Changes to a minibinder for an anti-sigma factor antagonist

The target is an anti-sigma factor antagonist from a candidate division KSB1 bacterium, or possibly one domain of it.

Target: MQLIANTAEGITTLNLHGKLDSFTSNRLQEELLGLLVEGARKVIVDFSQVDYISSAGIRVFYVAAQRLEEISGRMVFCALPPHVKKIFDIVDMSSEFKIFATPGEAFRHLREEVS

Starting binder: DEESEEEERELIKLLLVIIFRLIRKGYSMEEIEEKLERILREGDFSEEEREEFRELLRRFRRVFRRRRQ

The two are predicted to dock like this:
Amino acid sequence: MQLIANTAEGITTLNLHGKLDSFTSNRLQEELLGLLVEGARKVIVDFSQVDYISSAGIRVFYVAAQRLEEISGRMVFCALPPHVKKIFDIVDMSSEFKIFATPGEAFRHLREEVS
Amino acid sequence: DEESEEEERELIKLLLVIIFRLIRKGYSMEEIEEKLERILREGDFSEEEREEFRELLRRFRRVFRRRRQ
């Protein structure tokens, strides 16, 4: 699993590649915490290159999104492949958090949320 | 084996996170139980994960019934 982070206009986009299983999710959690420590508050997670996500991977994003809300930030998700979207729907993540078809739509949404 | 036990623990951790968020959002215990039952019914979990999920649901049903009384 690889994570690539890019920041523009105070918005950080995370591009995830590969599998998010119980073993790779610990690294993901550490990378997310590092971004928050460095001041990231508006975060887009792009799932277009994600092959698989386990319950551990779902939990990492659930916790991170909730923590961002608690500090007046926001995590949104985009480009979910059908199998990831299905899992998000089943665990009610789709109703609790915002999901966009493309990173561009997610970016415009977060940019419109002016502090 | 240890790999199966770790995955079992991760599912339970996820379910607990979901439950606590729903409680924070003001869902009733009945609404939470209904959501958990739907997740079990519709989820694409392994058979091991389904068995652990069913056990969690049984424990929650006992807690819900006691708290309603």

Every structure and outcome here is a computed prediction, not a laboratory measurement.

1. The first design changes binder K to Y at position 13, L to M at 14, K to R at 25 and I to L at 39. Compared with the starting binder, it is predicted to reduce affinity. Y13 still lies against target R59, without lysine's like charge, and R25 adds a salt bridge to target D92. However, the pose shifts: M14 lacks leucine's contact with target I58, and L39 trades target V91 for I87. Poorer nonpolar packing may outweigh the polar gains. The starting binder remains the best design so far.

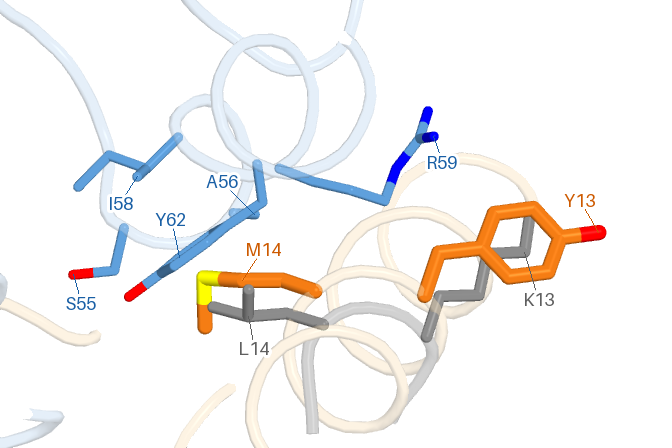
L to M at 14 and K to Y at 13 near target S55, I58 and R59, with old side chains gray, new ones orange and target residues blue. Each close-up shows one of several predicted models, with close polar atoms joined by dashes; the text counts only contacts that most of the models share.

2. Changing E to A at position 3, E to Q at 10 and R to Y at 38 has a predicted consequence for complex formation: a large loss. No reliable binding pose emerges. Binder E3 has no steady contact, but E10 pairs with target R59 and R38 hydrogen-bonds to the backbone of target I90. Losing either polar link could matter. The changes are dropped.

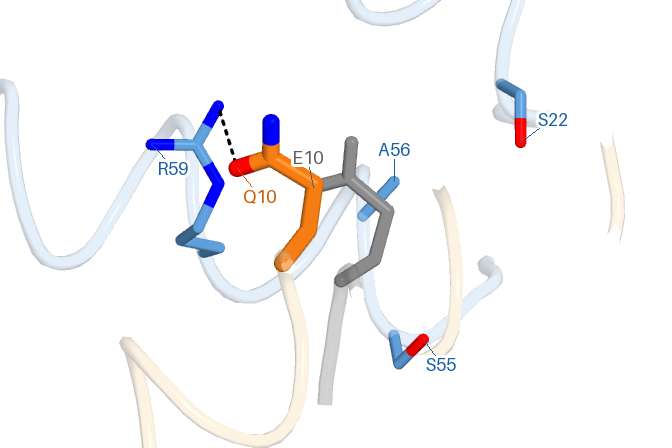
E to Q at 10, with target S22, A56 and R59.

3. Following changes of E to K at position 6, I to Y at 18, L to M at 22 and E to K at 42, modelled binding is reduced. Binder I18 packs between target Y62 and V91, whereas Y18 meets V91 and D92. The pose moves, and binder E10 loses its salt bridge to target R59. Since the other changed positions hardly touch the target, the bulky ring is a plausible cause. None of the changes is kept.

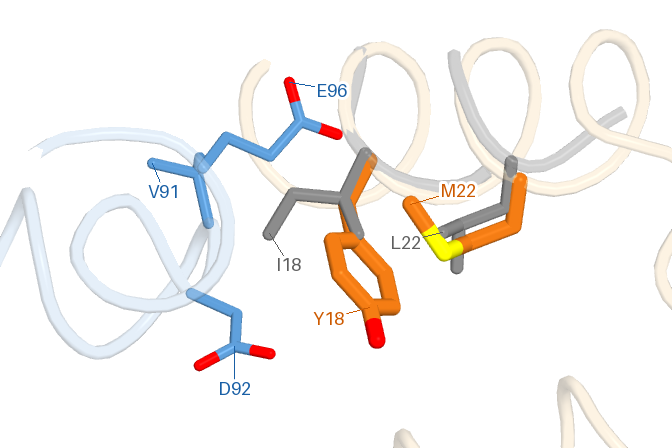
I to Y at 18 and L to M at 22 near target V91, D92 and E96, with the old binder laid onto the new pose.

4. With E to R at position 10, V to A at 17, K to L at 35 and R to Q at 38 applied, binding is expected to be greatly reduced. The binder has no dependable placement. R10 would put a positive charge beside target R59, A17 offers less surface to target Y62 and V63, and L35 cannot pair with target D92. Q38 also shortens the reach toward target I90. These effects cannot be separated, and the design is discarded.

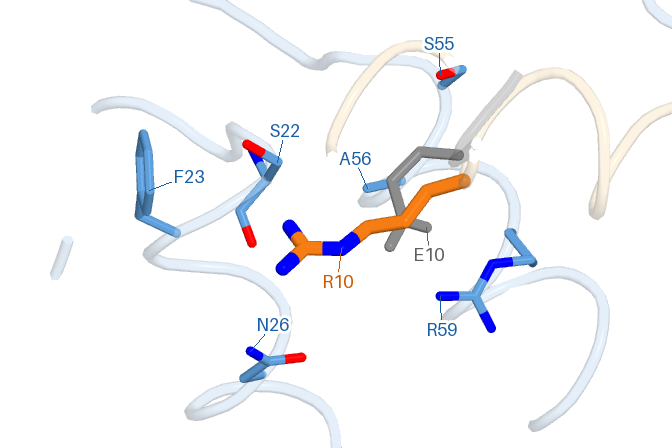
E to R at 10, laid onto the earlier pose near target S22, A56 and R59.

5. For the design with E to Q at position 10, L to A at 14 and R to N at 21, predicted affinity falls sharply. The pose is too uncertain to yield contacts. In the starting binder, L14 fits against target S55, I58 and R59, while R21 lies on target Y62 and F97 and pairs with E69 and E96. The shorter replacements probably leave both patches poorly covered. The starting binder stays.

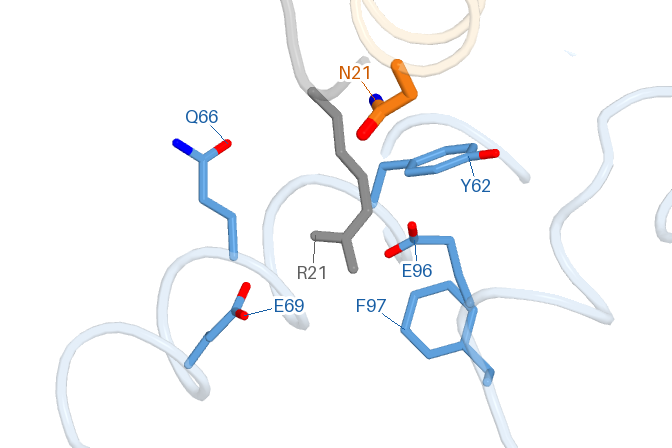
R to N at 21, with target Y62, Q66, E69, E96 and F97.

6. Changing E to D at position 10, K to G at 13, V to A at 17 and R to Y at 21 is predicted to roughly preserve affinity. Binder D10 hydrogen-bonds to target S22 instead of pairing with R59. Y21 gives up arginine's salt bridges but packs against target Y62, Q66, E96 and F97 and hydrogen-bonds to E69. G13 and A17 touch less of the target than their predecessors. Gains and losses may cancel, and the changes are not adopted.

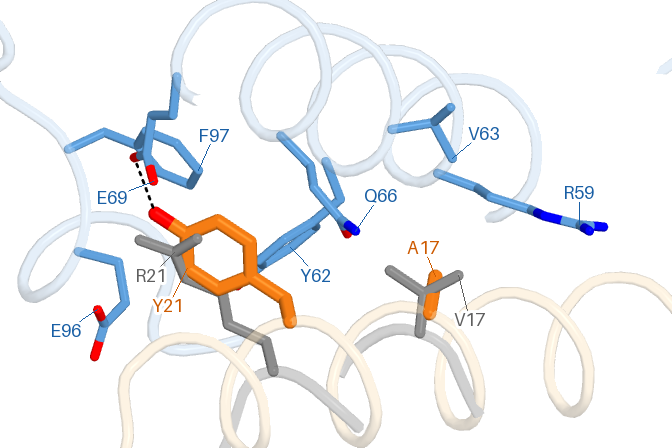
R to Y at 21 and V to A at 17, with target R59, Y62, E69 and F97.

7. Changing K to Q at position 13 makes little difference to predicted complex formation. Binder K13 rests against target R59 despite their shared charge, while neutral Q13 only grazes it. Relief from repulsion may offset lost packing, or both may be minor. K13 stays.

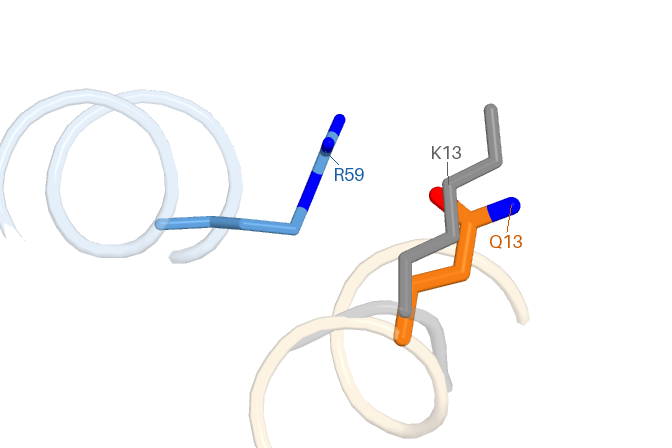
K to Q at 13, beside target R59.

8. Following a change of E to D at position 7, computed binding is essentially unaltered. Binder E7 brushes target S22 and S55, and the shorter D7 brushes only S55. Side-chain length seems to matter little at this edge of the interface. E7 stays.

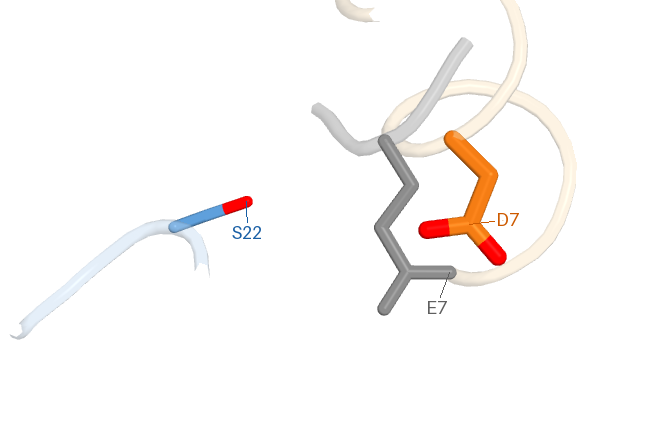
E to D at 7, near target S22.

9. With L to I at position 14 applied, binding is expected to drop steeply. No convincing pose remains. Isoleucine is as large and nonpolar as leucine but branches closer to the backbone. Because this change comes alone, it suggests that the site formed by target S55, I58 and R59 is sensitive to shape. Binder L14 is retained.

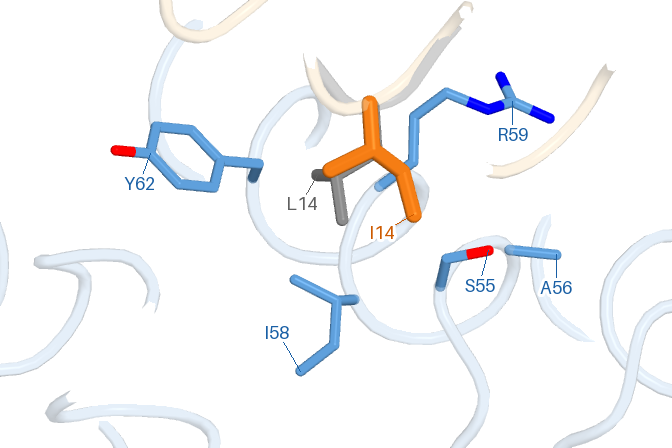
L to I at 14, laid onto the earlier pose near target S55, I58 and R59.

10. For the design with E to D at position 10, L to R at 14, I to L at 39 and E to S at 49, predicted affinity falls far below that of the best design so far. The complex is poorly defined. Binder R14 is the likeliest cause, as it would bring a positive charge against target I58 and R59. D10 appears without harm in design 6, and E49 makes no steady contact, though L39 could contribute. The changes are dropped.

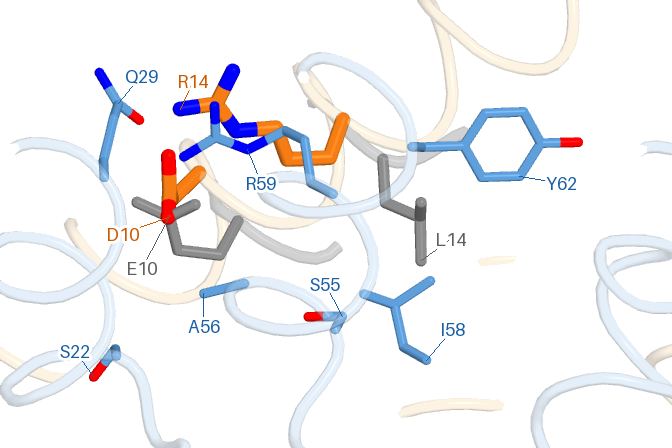
L to R at 14 and E to D at 10, laid onto the earlier pose near target S22, I58 and R59.

11. Changing L to Q at position 14, compared with the best design so far, is predicted to reduce affinity greatly. Again there is no trustworthy pose. Glutamine puts a polar amide where binder L14 meets nonpolar target I58. Together with design 9, this suggests that the site needs both leucine's shape and its hydrophobicity. L14 stays.

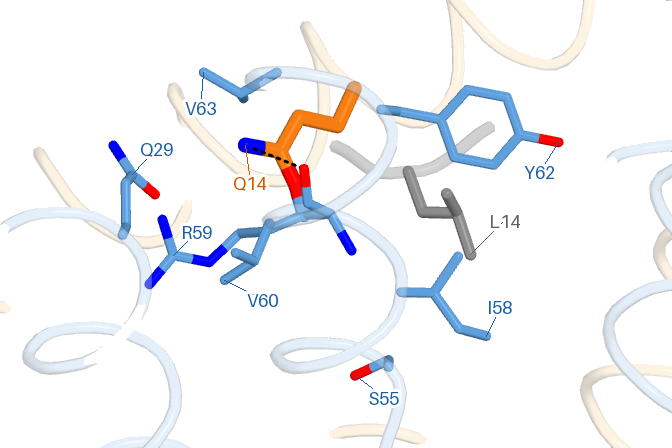
L to Q at 14, with target S55, I58, R59 and Y62.

12. Changing L to M at position 22 has no clear consequence for modelled complex formation. Binder L22 only just reaches target E96, and M22 makes no lasting contact. Neither nonpolar side chain has much to offer a carboxylate. The starting binder is still the best design so far.

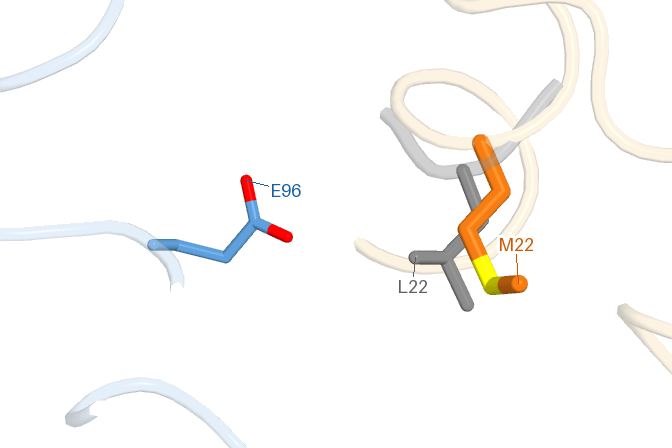
L to M at 22, near target E96.

13. Following changes of E to A at position 8, E to D at 10, R to Y at 21 and L to K at 22, predicted binding is greatly enhanced. Binder K22 forms salt bridges with target D92 and E96, where leucine did almost nothing. Y21 covers target Y62 and F97 and hydrogen-bonds to E69, binder K25 gains a salt bridge to E69, and D10 bonds to target S22. A8 makes no steady contact. Design 6 also has D10 and Y21, which points toward K22, but the two designs differ at 8, 13 and 17 as well. All four changes carry forward.

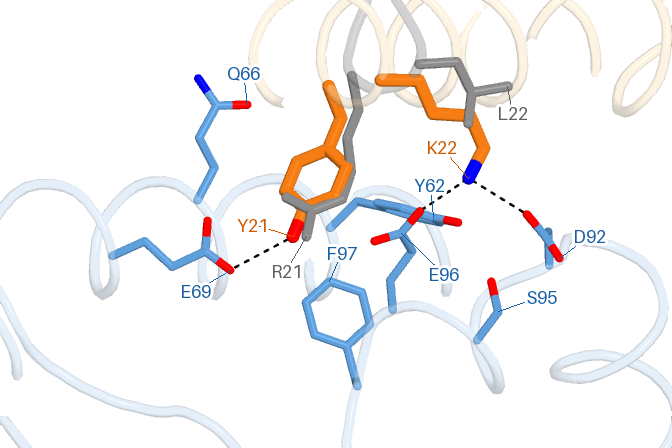
R to Y at 21 and L to K at 22, with target Y62, E69, D92, E96 and F97.

14. With E to R at position 6 applied to design 13, binding is expected to be enhanced. Binder E6 has no steady contact, and R6 only skims target S22 and F23, so the contacts do little to explain the gain. This becomes the best design so far.

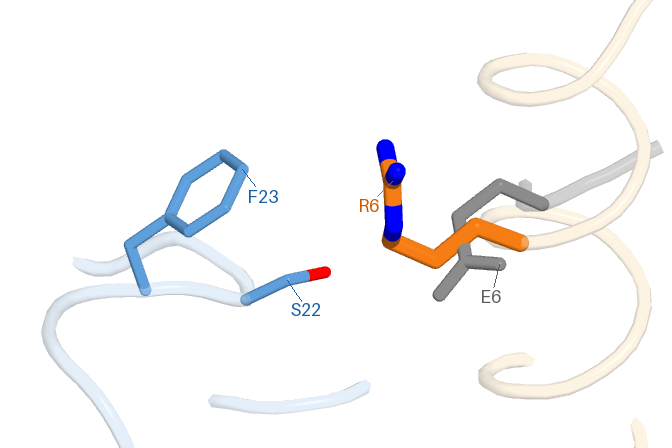
E to R at 6, near target S22 and F23.

15. For the design with V to A at position 17, R to L at 24 and M to E at 29, predicted affinity rises relative to design 14. Binder A17 gives up valine's packing on target R59, Y62 and V63, and its backbone hydrogen-bonds to target Q66. L24 loses the salt bridge to target E70 but packs against Q66 and E69, while E29 has no steady contact. Binder L14 now reaches target Y62, and Y21 reaches A65. The smaller alanine may let the helix settle closer, though no change is tested alone. All three are kept.

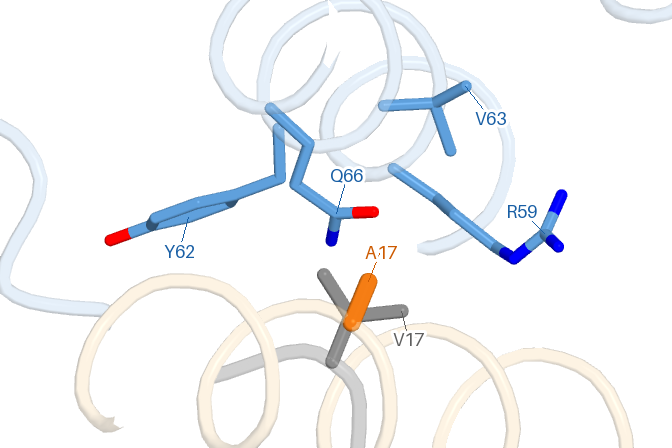
V to A at 17, with target R59, Y62, V63 and Q66.

16. Changing Y to D at position 21, compared with design 15, is predicted to reduce affinity greatly. Binder D21 hydrogen-bonds to target Y62 but loses the ring's contacts with A65 and F97 and brings a negative charge near E96. Binder K22 also loses its salt bridge to target D92. Lost packing and charge repulsion probably both contribute. Y21 stays.

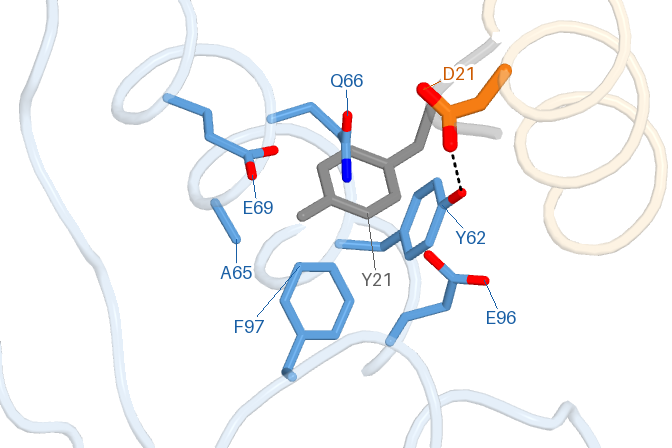
Y to D at 21, with target Y62, A65, E96 and F97.

Design 15 is the best overall, with a confidently modelled interface and much stronger predicted binding than the starting binder.

Final binder: DEESEREARDLIKLLLAIIFYKILKGYSEEEIEEKLERILREGDFSEEEREEFRELLRRFRRVFRRRRQ

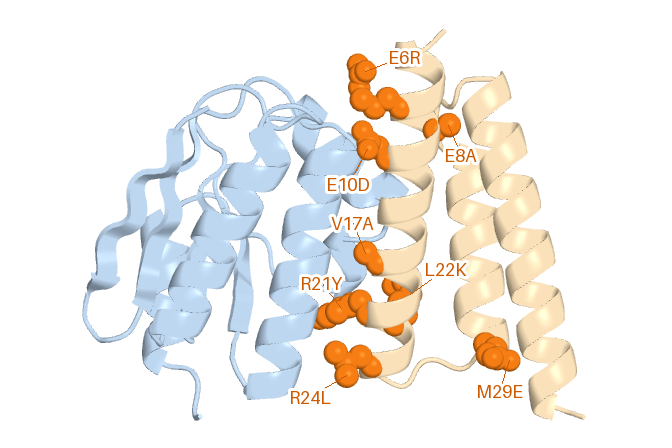
The final complex, with the target pale blue, the binder pale orange and side chains that differ from the start as orange spheres.

The predictions favor a binder whose first helix holds leucine at 14 against target S55, I58, R59 and Y62, and a large side chain at 21, tyrosine in the best design, over target Y62, A65 and F97. Single changes support these positions most directly. Binder I18 and I39 add nonpolar contact with target Y62 and V91, respectively. Positive side chains at binder 22, 25, 35 and 38 complement the acidic patch of target E69, D92 and E96. Aspartate at 10, alanine at 17 and leucine at 24 are favored only as parts of combinations, while arginine at 6 helps for unclear reasons.

The predictions argue against replacing binder L14, even with isoleucine, and against a short acidic residue at 21. With less certainty, they also disfavor a bulky ring at 18, loss of the acid at 10 and loss of arginine at 38.